The target was the bacterial regulatory protein RecX: MREIKAKIDNPLSELISDDIFDLLDSHGLIDDKAVRDYQIRKKFKQLRSGKLSAGDAIDAIRAEYPYLQFDTIRKIVYQISK

The starting antibody Fv, numbered sequentially along its heavy (H:) and light (L:) chains, with prefixes marking only antibody residues, was: VH: EVQLLESGGDLIQPGGSLRLSCAASGVTISDYLMSWVRQAPGKGLEWVSIIWLSGDTDYADSVKGRFTISRDNSKNTLYLQMHSLRAEDTAVYYCARGLISVTMDVWGKGTTVTVSS VL: DIVMTQSPSFLSASVGDRVTITCRASQGISDDLAWYQQKPGKAPKLLIQAFDFLQSGVPSRFSGSGSGTEFTLTISSLQPEDFATYYCQQDDSAPFTFGQGTKVEIK

This is the structural model for those sequences.
């Protein structure tokens, strides 16, 4: 009998299925810092698409990540490779 | 490889209408900020329009009310519908993608619109 | 609308020269400035965004500096392939205006 639990949402659901994420996570193959940085870039794109300036978008992200400095977030969003 | 290819540029009389297309490959355009930029002969770059992820749109003052940016996600194609064309709309029109922001890291080759009597 | 003014509009230089191009905004734009390079008959190429973040594949001789209303693109040692027109663009708020361009020609 399978217990019903709230699953942690797949933070990479745009890239890989929940089953693949769970498999990779169970083997310690998910880099938490890389996942955080991906989520920050996604949020920045969403906020820019809400017409916030880049500075206002970074400030809004800082509310969710208060341990990160403005310049750290700025580097995360702008140093992405293709 | 991401590629953008504009088409639909033509010679047209003032007051006419024209629709430009930008076919995209290697990218899903609904995931990115997409813009039109134009360049009149011998002149600088002029930002024309953007379509946001939400589908909301913004335009340069010079084209408001005359131009409409849109996209067809099933065809992975961006459009610029132009009405009430004027001589000052004569330009090469580029479509462009913003990877993370408004700044445009991928550009098409451009399509030429000439508005002349 | 935020007016972007580039200086100089035209620049004649030799290979190996240090070249500096200035872009001034009519109001504060924070760090929201990009630089583009355009060669004749070609689409523009993004060099720098957020005033100092170099794009992948752009040579390290290109650098950006500035803040607020005044920004500078520097080419530390001009190469033959750098003879082109350079544009700044603010991406703070729509309309996302460009500067008028700076043409860099061989002396």
């Amino acid at each position: 009998m399978r217990e019903i639990k709230a699953k942690i949402d797949n933070p990479l659901s745009e890239l890989i299925s929940d089953d693949i994420f769970d498999l990779l996570d169970s083997h310690g193959l998910i880099d938490d810092k890389a996942v955080r940085d991906y989520q920050i870039r996604k949020k920045f794109k969403q906020l820019r698409s809400g017409k916030l300036s880049a500075g206002d978008a970074i400030d809004a992200i800082r509310a969710e990540y208060p341990y990160l400095q403005f310049d750290t977030i700025r580097k995360i969003v702008y140093q992405i490779s293709k | 490889e991401v590629q953008l290819l504009e088409s639909g540029g033509d010679l047209i009389q003032p007051g006419g209408s024209l629709r430009l297309s930008c076919a995209a490959s290697g990218v899903t355009i609904s995931d990115y900020l997409m813009s039109w930029v134009r360049q009149a002969p011998g002149k600088g770059l002029e930002w024309v329009s953007i379509i946001w992820l939400s589908g909301d749109t913004d335009y340069a003052d010079s084209v408001k009310g005359r131009f409409t940016i849109s996209r067809d996600n099933s065809k992975n194609t961006l459009y610029l519908q132009m009405h009430s064309l004027r001589a000052e709309d004569t330009a090469v029109y580029y479509c462009a993608r913003g990877l993370i922001s408004v700044t445009m890291d991928v550009w098409g080759k451009g399509t030429t619109v000439t508005v002349s009597s | 609308d935020i007016v972007m003014t580039q200086s100089p509009s035209f620049l004649s230089a030799s290979v190996g020269d240090r070249v500096t191009i200035t872009c001034r905004a009519s109001q504060g734009i924070s760090d929201d400035l990009a630089w583009y390079q355009q060669k004749p008959g070609k689409a523009p190429k993004l060099l720098i965004q957020a005033f100092d973040f170099l794009q992948s594949g752009v040579p390290s001789r290109f650098s950006g500096s500035g803040s607020g209303t005044e920004f500078t693109l520097t080419i530390s040692s001009l190469q033959p392939e750098d003879f082109a027109t350079y544009y700044c663009q603010q991406d703070d708020s729509a309309p996302f205006t460009f500067g008028q361009g700076t043409k860099v020609e061989i002396k």

Every structure and every effect on binding described here came from a computational prediction, and none was measured.

The first design had glutamate in place of H:Asp56, phenylalanine in place of H:Thr57 and tyrosine in place of H:Val102. The first two original residues had grazed Lys51, and the valine Arg48. Predicted affinity decreased sharply. No reliable pose emerged, so the cause was unclear, and the starting antibody remained the parent sequence.

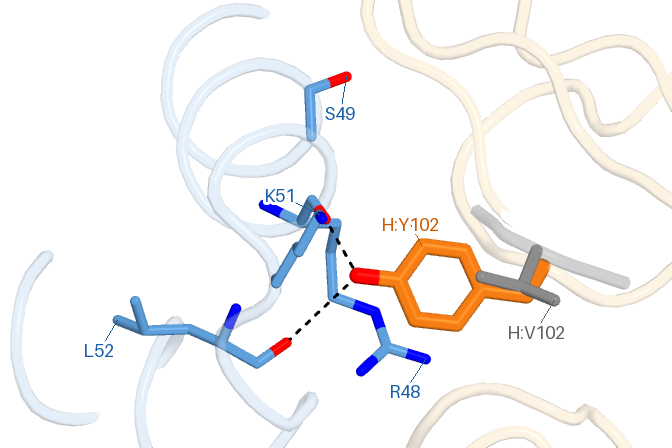
Tyrosine in place of H:Val102 near Arg48, Ser49 and Lys51, with the old side chain gray, the new one orange and target residues blue. These views use one predicted model apiece and draw its polar contacts as dashes; the text counts only contacts that most of the models share.

Design 2 put phenylalanine in place of H:Leu33, which had rested against Ser49. It came out ahead in the prediction and became the parent sequence. The ring reached Lys45 and Arg48 as well, probably covering more of this helix, while H:Ser54 gained a backbone hydrogen bond to Ser49 and H:Ile100 added packing.

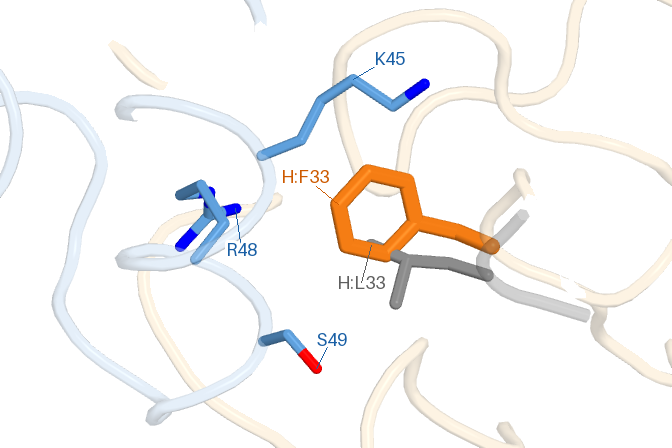
Phenylalanine in place of H:Leu33, with Lys45, Arg48 and Ser49.

Design 3 had glutamate in place of H:Trp52, whose ring lay against Arg48, Ser49 and Lys51. This was predicted to impair binding. Glutamate hydrogen-bonded to Ser49 and formed a salt bridge with Lys51, but H:Asp56 lost its own bridge to that lysine. Trading one bridge for another apparently did not repay the loss of aromatic surface.

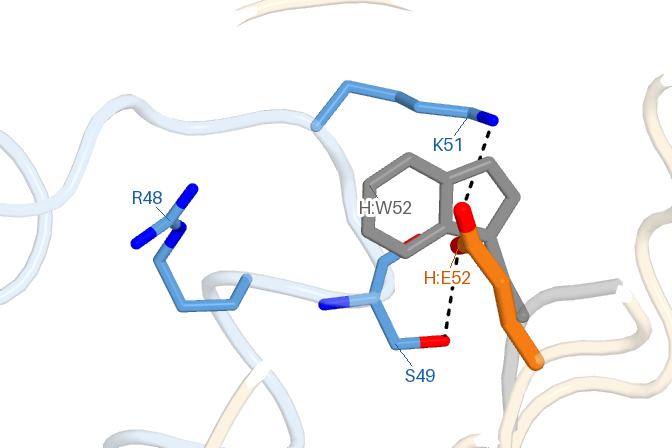
Glutamate in place of H:Trp52, with Arg48, Ser49 and Lys51.

Design 4 tried isoleucine in place of L:Phe53, which had packed against Arg74, Lys75, Tyr78 and Gln79. Predicted affinity held steady, and the mutation was not kept. Isoleucine still met Arg74 and Tyr78, suggesting that these were the more important partners.

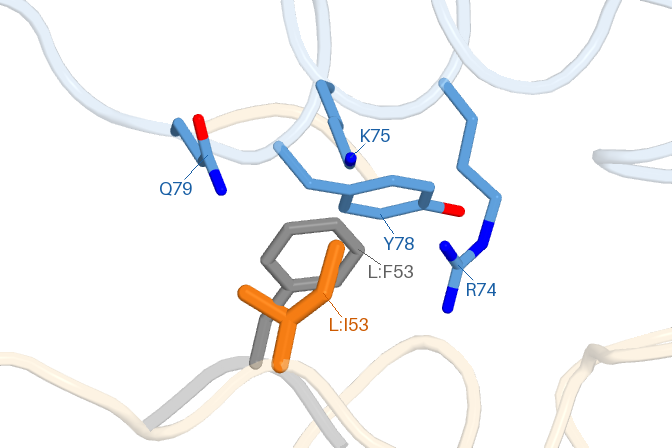
Isoleucine in place of L:Phe53, with Arg74, Lys75, Tyr78 and Gln79.

Design 5 combined aspartate in place of H:Ser54, the backbone partner of Ser49, with tyrosine in place of H:Leu99, which touched Ile80. The prediction was level with the parent sequence, which stayed. Aspartate only brushed Ser49, and tyrosine found no partner beyond Ile80.

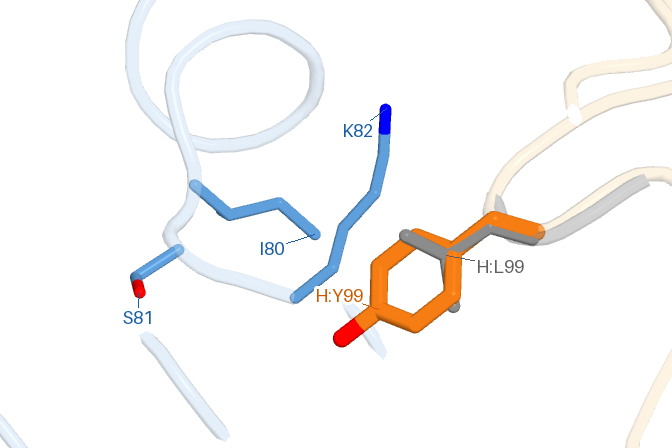
Tyrosine in place of H:Leu99, with Ile80, Ser81 and Lys82.

Design 6 had asparagine in place of H:Asp31, which made a backbone hydrogen bond to Lys45, and glutamate in place of L:Asp31, which formed a salt bridge with Arg74. Affinity was expected to stay about the same, and neither was adopted. Both interactions survived, plausibly because the first needed no charge and the second kept its acid.

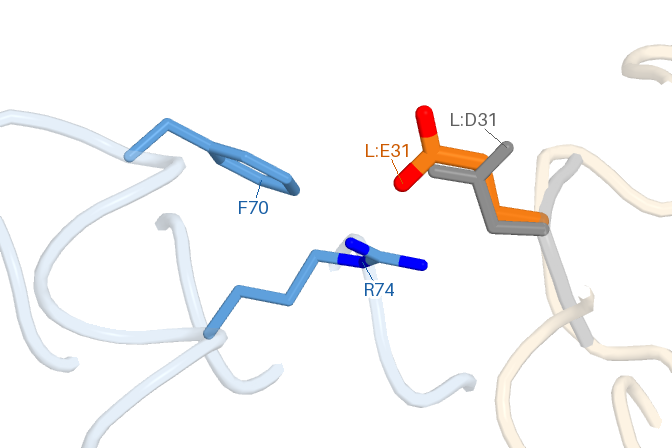
Glutamate in place of L:Asp31, with Phe70 and Arg74.

In design 7, aspartate in place of H:Ile100 accompanied isoleucine in place of L:Phe53. H:Ile100 had nestled among Arg41, Phe44, Lys45, Val77, Tyr78 and Ile80, while the phenylalanine covered the Arg74 patch. The pair came out behind in the prediction. Aspartate managed only a hydrogen bond to Gln79, and L:Asp91 lost its salt bridge with Arg48. Since the light-chain mutation had been neutral alone, the likely cause was putting a charge in a largely nonpolar site.

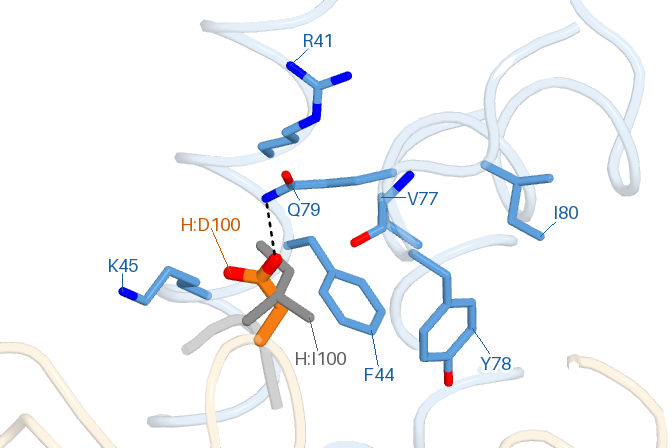
Aspartate in place of H:Ile100, with Arg41, Phe44, Lys45, Val77, Tyr78 and Ile80.

Design 8 put serine in place of L:Phe53, the ring spanning Arg74, Lys75, Tyr78 and Gln79. Predicted affinity decreased. Serine hydrogen-bonded to Arg74 and touched Ile80 but left Tyr78, and the L:Asp31 salt bridge disappeared. It probably lacked the nonpolar bulk that isoleucine had preserved.

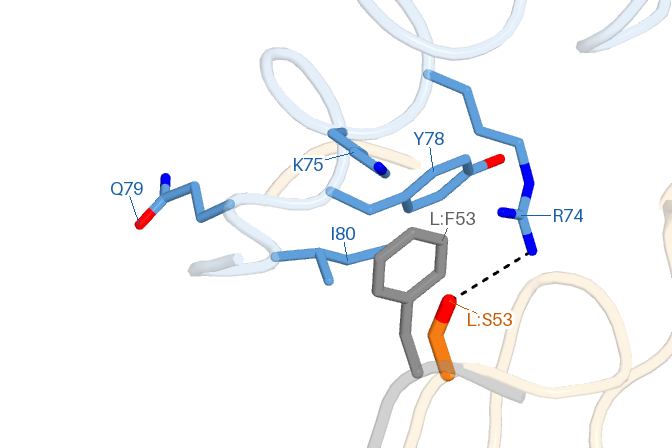
Serine in place of L:Phe53, with Arg74, Tyr78 and Ile80.

Design 9 had proline in place of H:Ser54 and alanine in place of H:Ser101, which had hydrogen-bonded to Ser49 and Arg48 respectively. Together they were expected to reduce affinity. Both bonds vanished, and although proline leaned on Ser49, H:Phe33 and H:Leu53 stopped packing there. Proline may have distorted the loop, but the two effects could not be separated.

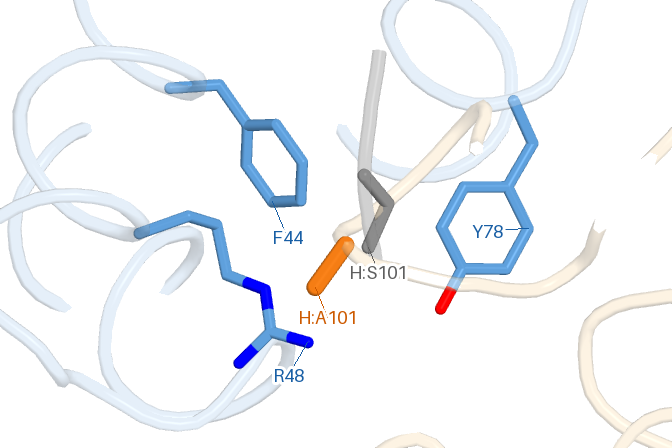
Alanine in place of H:Ser101, with Phe44, Arg48 and Tyr78.

Design 10 paired asparagine in place of H:Asp31, the backbone partner of Lys45, with tyrosine in place of H:Trp52, which touched Arg48, Ser49 and Lys51. Predicted affinity increased, and both entered the parent sequence. Asparagine kept the bond, and tyrosine packed against Ser49 and Lys51. The smaller ring may have fitted better, but it was never tried alone, and no new contact explained the gain.

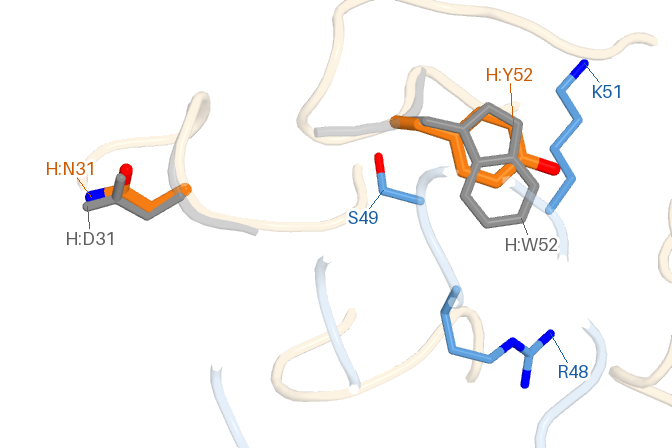
Tyrosine in place of H:Trp52 and asparagine in place of H:Asp31, with Arg48, Ser49 and Lys51.

Design 11 had tyrosine in place of H:Asp58 and glutamate in place of L:Asp52, whose acids had paired with Lys51 and Arg74 respectively. It fell far behind in the prediction. Glutamate kept its bridge, whereas tyrosine offered Lys51 only packing and a hydrogen bond, and H:Tyr52 lost contact with that lysine. The missing charge was a plausible cause, though it was not isolated.

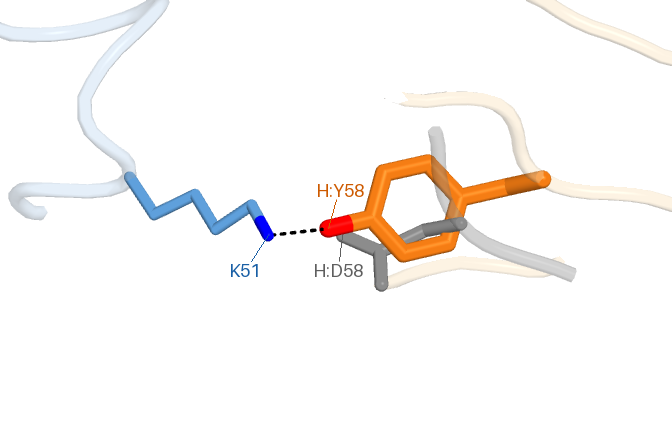
Tyrosine in place of H:Asp58, with Lys51.

Design 12 tried arginine in place of L:Phe53, which lay beside Arg74, Lys75, Tyr78 and Gln79. It was predicted to impair binding severely. Arginine reached only Tyr78, and the bridge from L:Asp91 to Arg48 broke. Its positive charge was probably repelled by Arg74 and Lys75.

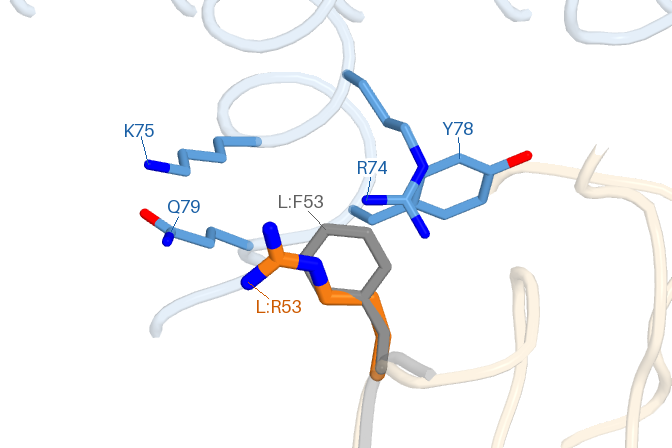
Arginine in place of L:Phe53, with Arg74, Lys75, Tyr78 and Gln79.

Design 13 combined tyrosine in place of H:Leu99, next to Ile80, with glutamate in place of L:Asp31, the partner of Arg74. Predicted affinity barely moved, so neither was retained. Both residues kept the same partners, with glutamate adding some packing against Arg74.

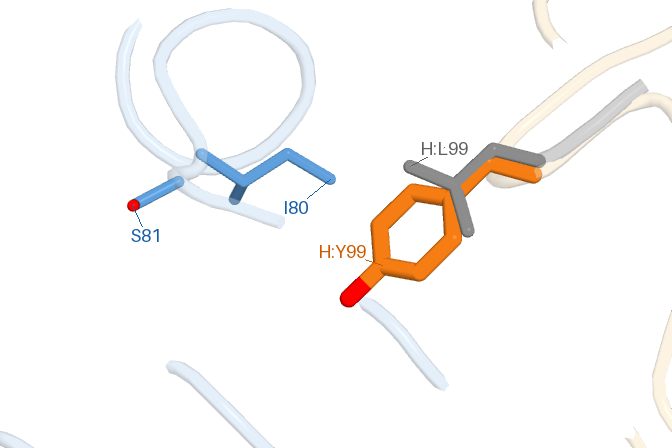
Tyrosine in place of H:Leu99, with Ile80 and Ser81.

Design 14 had aspartate in place of H:Ser54, backbone-bonded to Ser49, and asparagine in place of L:Asp92, which skimmed Arg48 and Ser53. It drew level in the prediction, leaving the parent sequence unchanged. Asparagine stayed peripheral and aspartate lost the bond to Ser49, suggesting that this bond was dispensable.

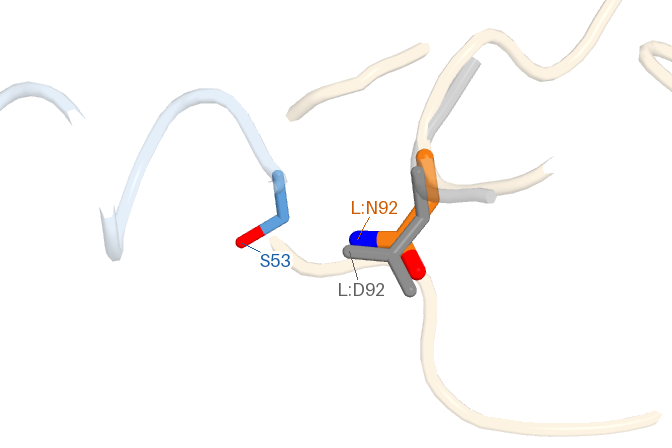
Asparagine in place of L:Asp92, with Ser53.

Design 15 carried only glutamate in place of L:Asp31, salt-bridged to Arg74. No real change in affinity was predicted, and it was set aside. The bridge persisted with added packing, so either acid seemed to serve.

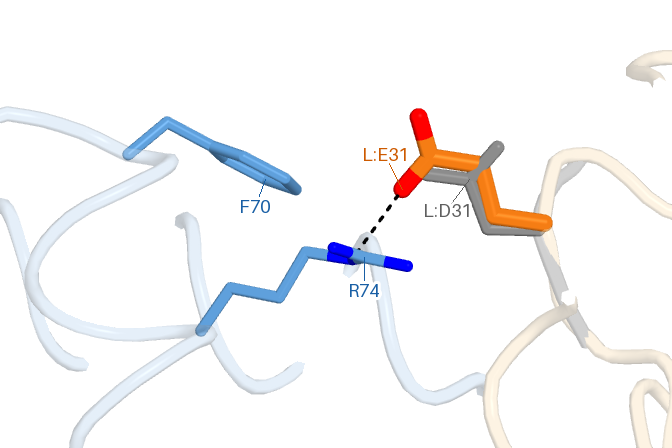
Glutamate in place of L:Asp31, with Phe70 and Arg74.

Design 16 put leucine in place of H:Asn31, alanine in place of H:Ser54 and tyrosine in place of H:Ser101. The originals had hydrogen-bonded to Lys45, Ser49 and Arg48 respectively. The combination was expected to reduce affinity. Leucine and alanine lost their bonds, while tyrosine packed against Arg48 and bonded to its backbone. H:Phe33 lost Arg48, perhaps through crowding, but no single mutation could be blamed.

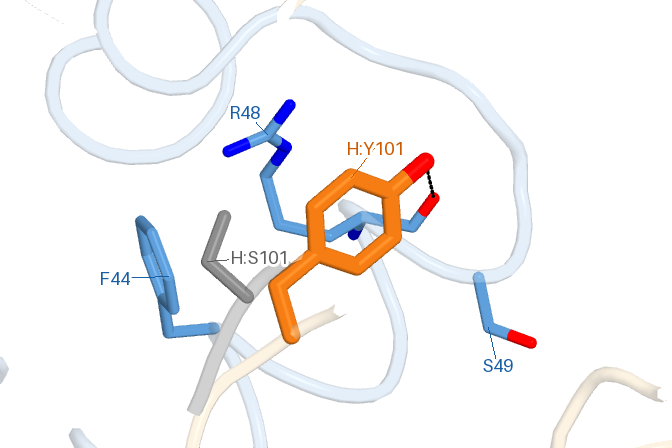
Tyrosine in place of H:Ser101, with Phe44, Arg48 and Ser49.

Design 17 had tyrosine in place of H:Leu99, proline in place of H:Val102 and asparagine in place of L:Asp92. The leucine had touched Ile80, the valine had grazed Arg48, and the aspartate had skimmed Arg48 and Ser53. This was predicted to improve binding, and all three joined the parent sequence. The new residues made only glancing contacts and H:Ser101 lost its bond to Arg48, so contacts did not explain the gain. Proline, the only one absent from earlier neutral designs, may have stiffened the CDR-H3 loop, but it was not tested alone.

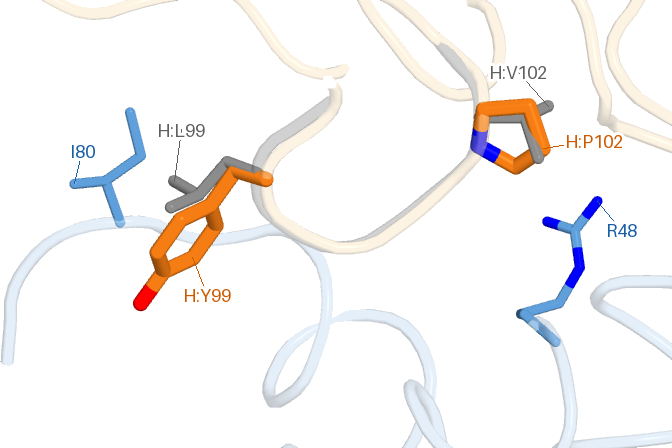
Tyrosine in place of H:Leu99 and proline in place of H:Val102, with Arg48 and Ile80.

Design 18 put tyrosine in place of L:Phe53, which still covered Arg74, Lys75, Tyr78 and Gln79. Predicted affinity was essentially unchanged, and phenylalanine stayed. Tyrosine kept that packing and added a hydrogen bond to Arg74, suggesting that nonpolar surface mattered more than the hydroxyl.

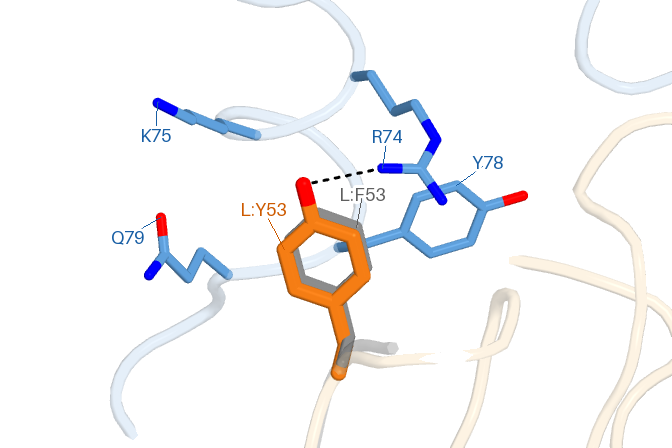
Tyrosine in place of L:Phe53, with Arg74, Lys75, Tyr78 and Gln79.

Design 17 was the best overall, with a confidently modelled interface and predicted affinity far above that of the start. It carried H:Asn31, H:Phe33, H:Tyr52, H:Tyr99, H:Pro102 and L:Asn92.

Its sequence was: VH: EVQLLESGGDLIQPGGSLRLSCAASGVTISNYFMSWVRQAPGKGLEWVSIIYLSGDTDYADSVKGRFTISRDNSKNTLYLQMHSLRAEDTAVYYCARGYISPTMDVWGKGTTVTVSS VL: DIVMTQSPSFLSASVGDRVTITCRASQGISDDLAWYQQKPGKAPKLLIQAFDFLQSGVPSRFSGSGSGTEFTLTISSLQPEDFATYYCQQDNSAPFTFGQGTKVEIK

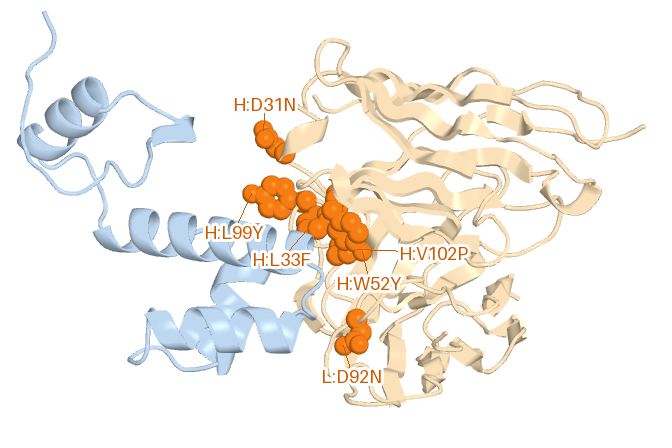
The whole final complex, with RecX pale blue, the antibody pale orange and side chains that differ from the start as orange spheres.

Against this positively charged face of RecX, the predictions favored nonpolar packing flanked by acids. Phenylalanine suited H:33, over Lys45, Arg48 and Ser49, and an aromatic ring suited H:52, beside Ser49 and Lys51. Isoleucine fitted H:100, near Phe44 and Tyr78, while L:53 accepted phenylalanine, tyrosine or isoleucine against Arg74 and Tyr78. The best design kept salt bridges from H:Asp58 to Lys51, from L:Asp91 to Arg48, and from L:Asp31 and L:Asp52 to Arg74. Tyrosine at H:99, proline at H:102 and asparagine at L:92 were favored only as a set.

The predictions disfavored acids at the packing positions H:52 and H:100, serine at L:53 and especially arginine there. Combinations that removed the charge at H:58 or put tyrosine at H:101 or H:102 also fell behind. A new hydrogen bond or salt bridge was generally not predicted to make up for lost packing.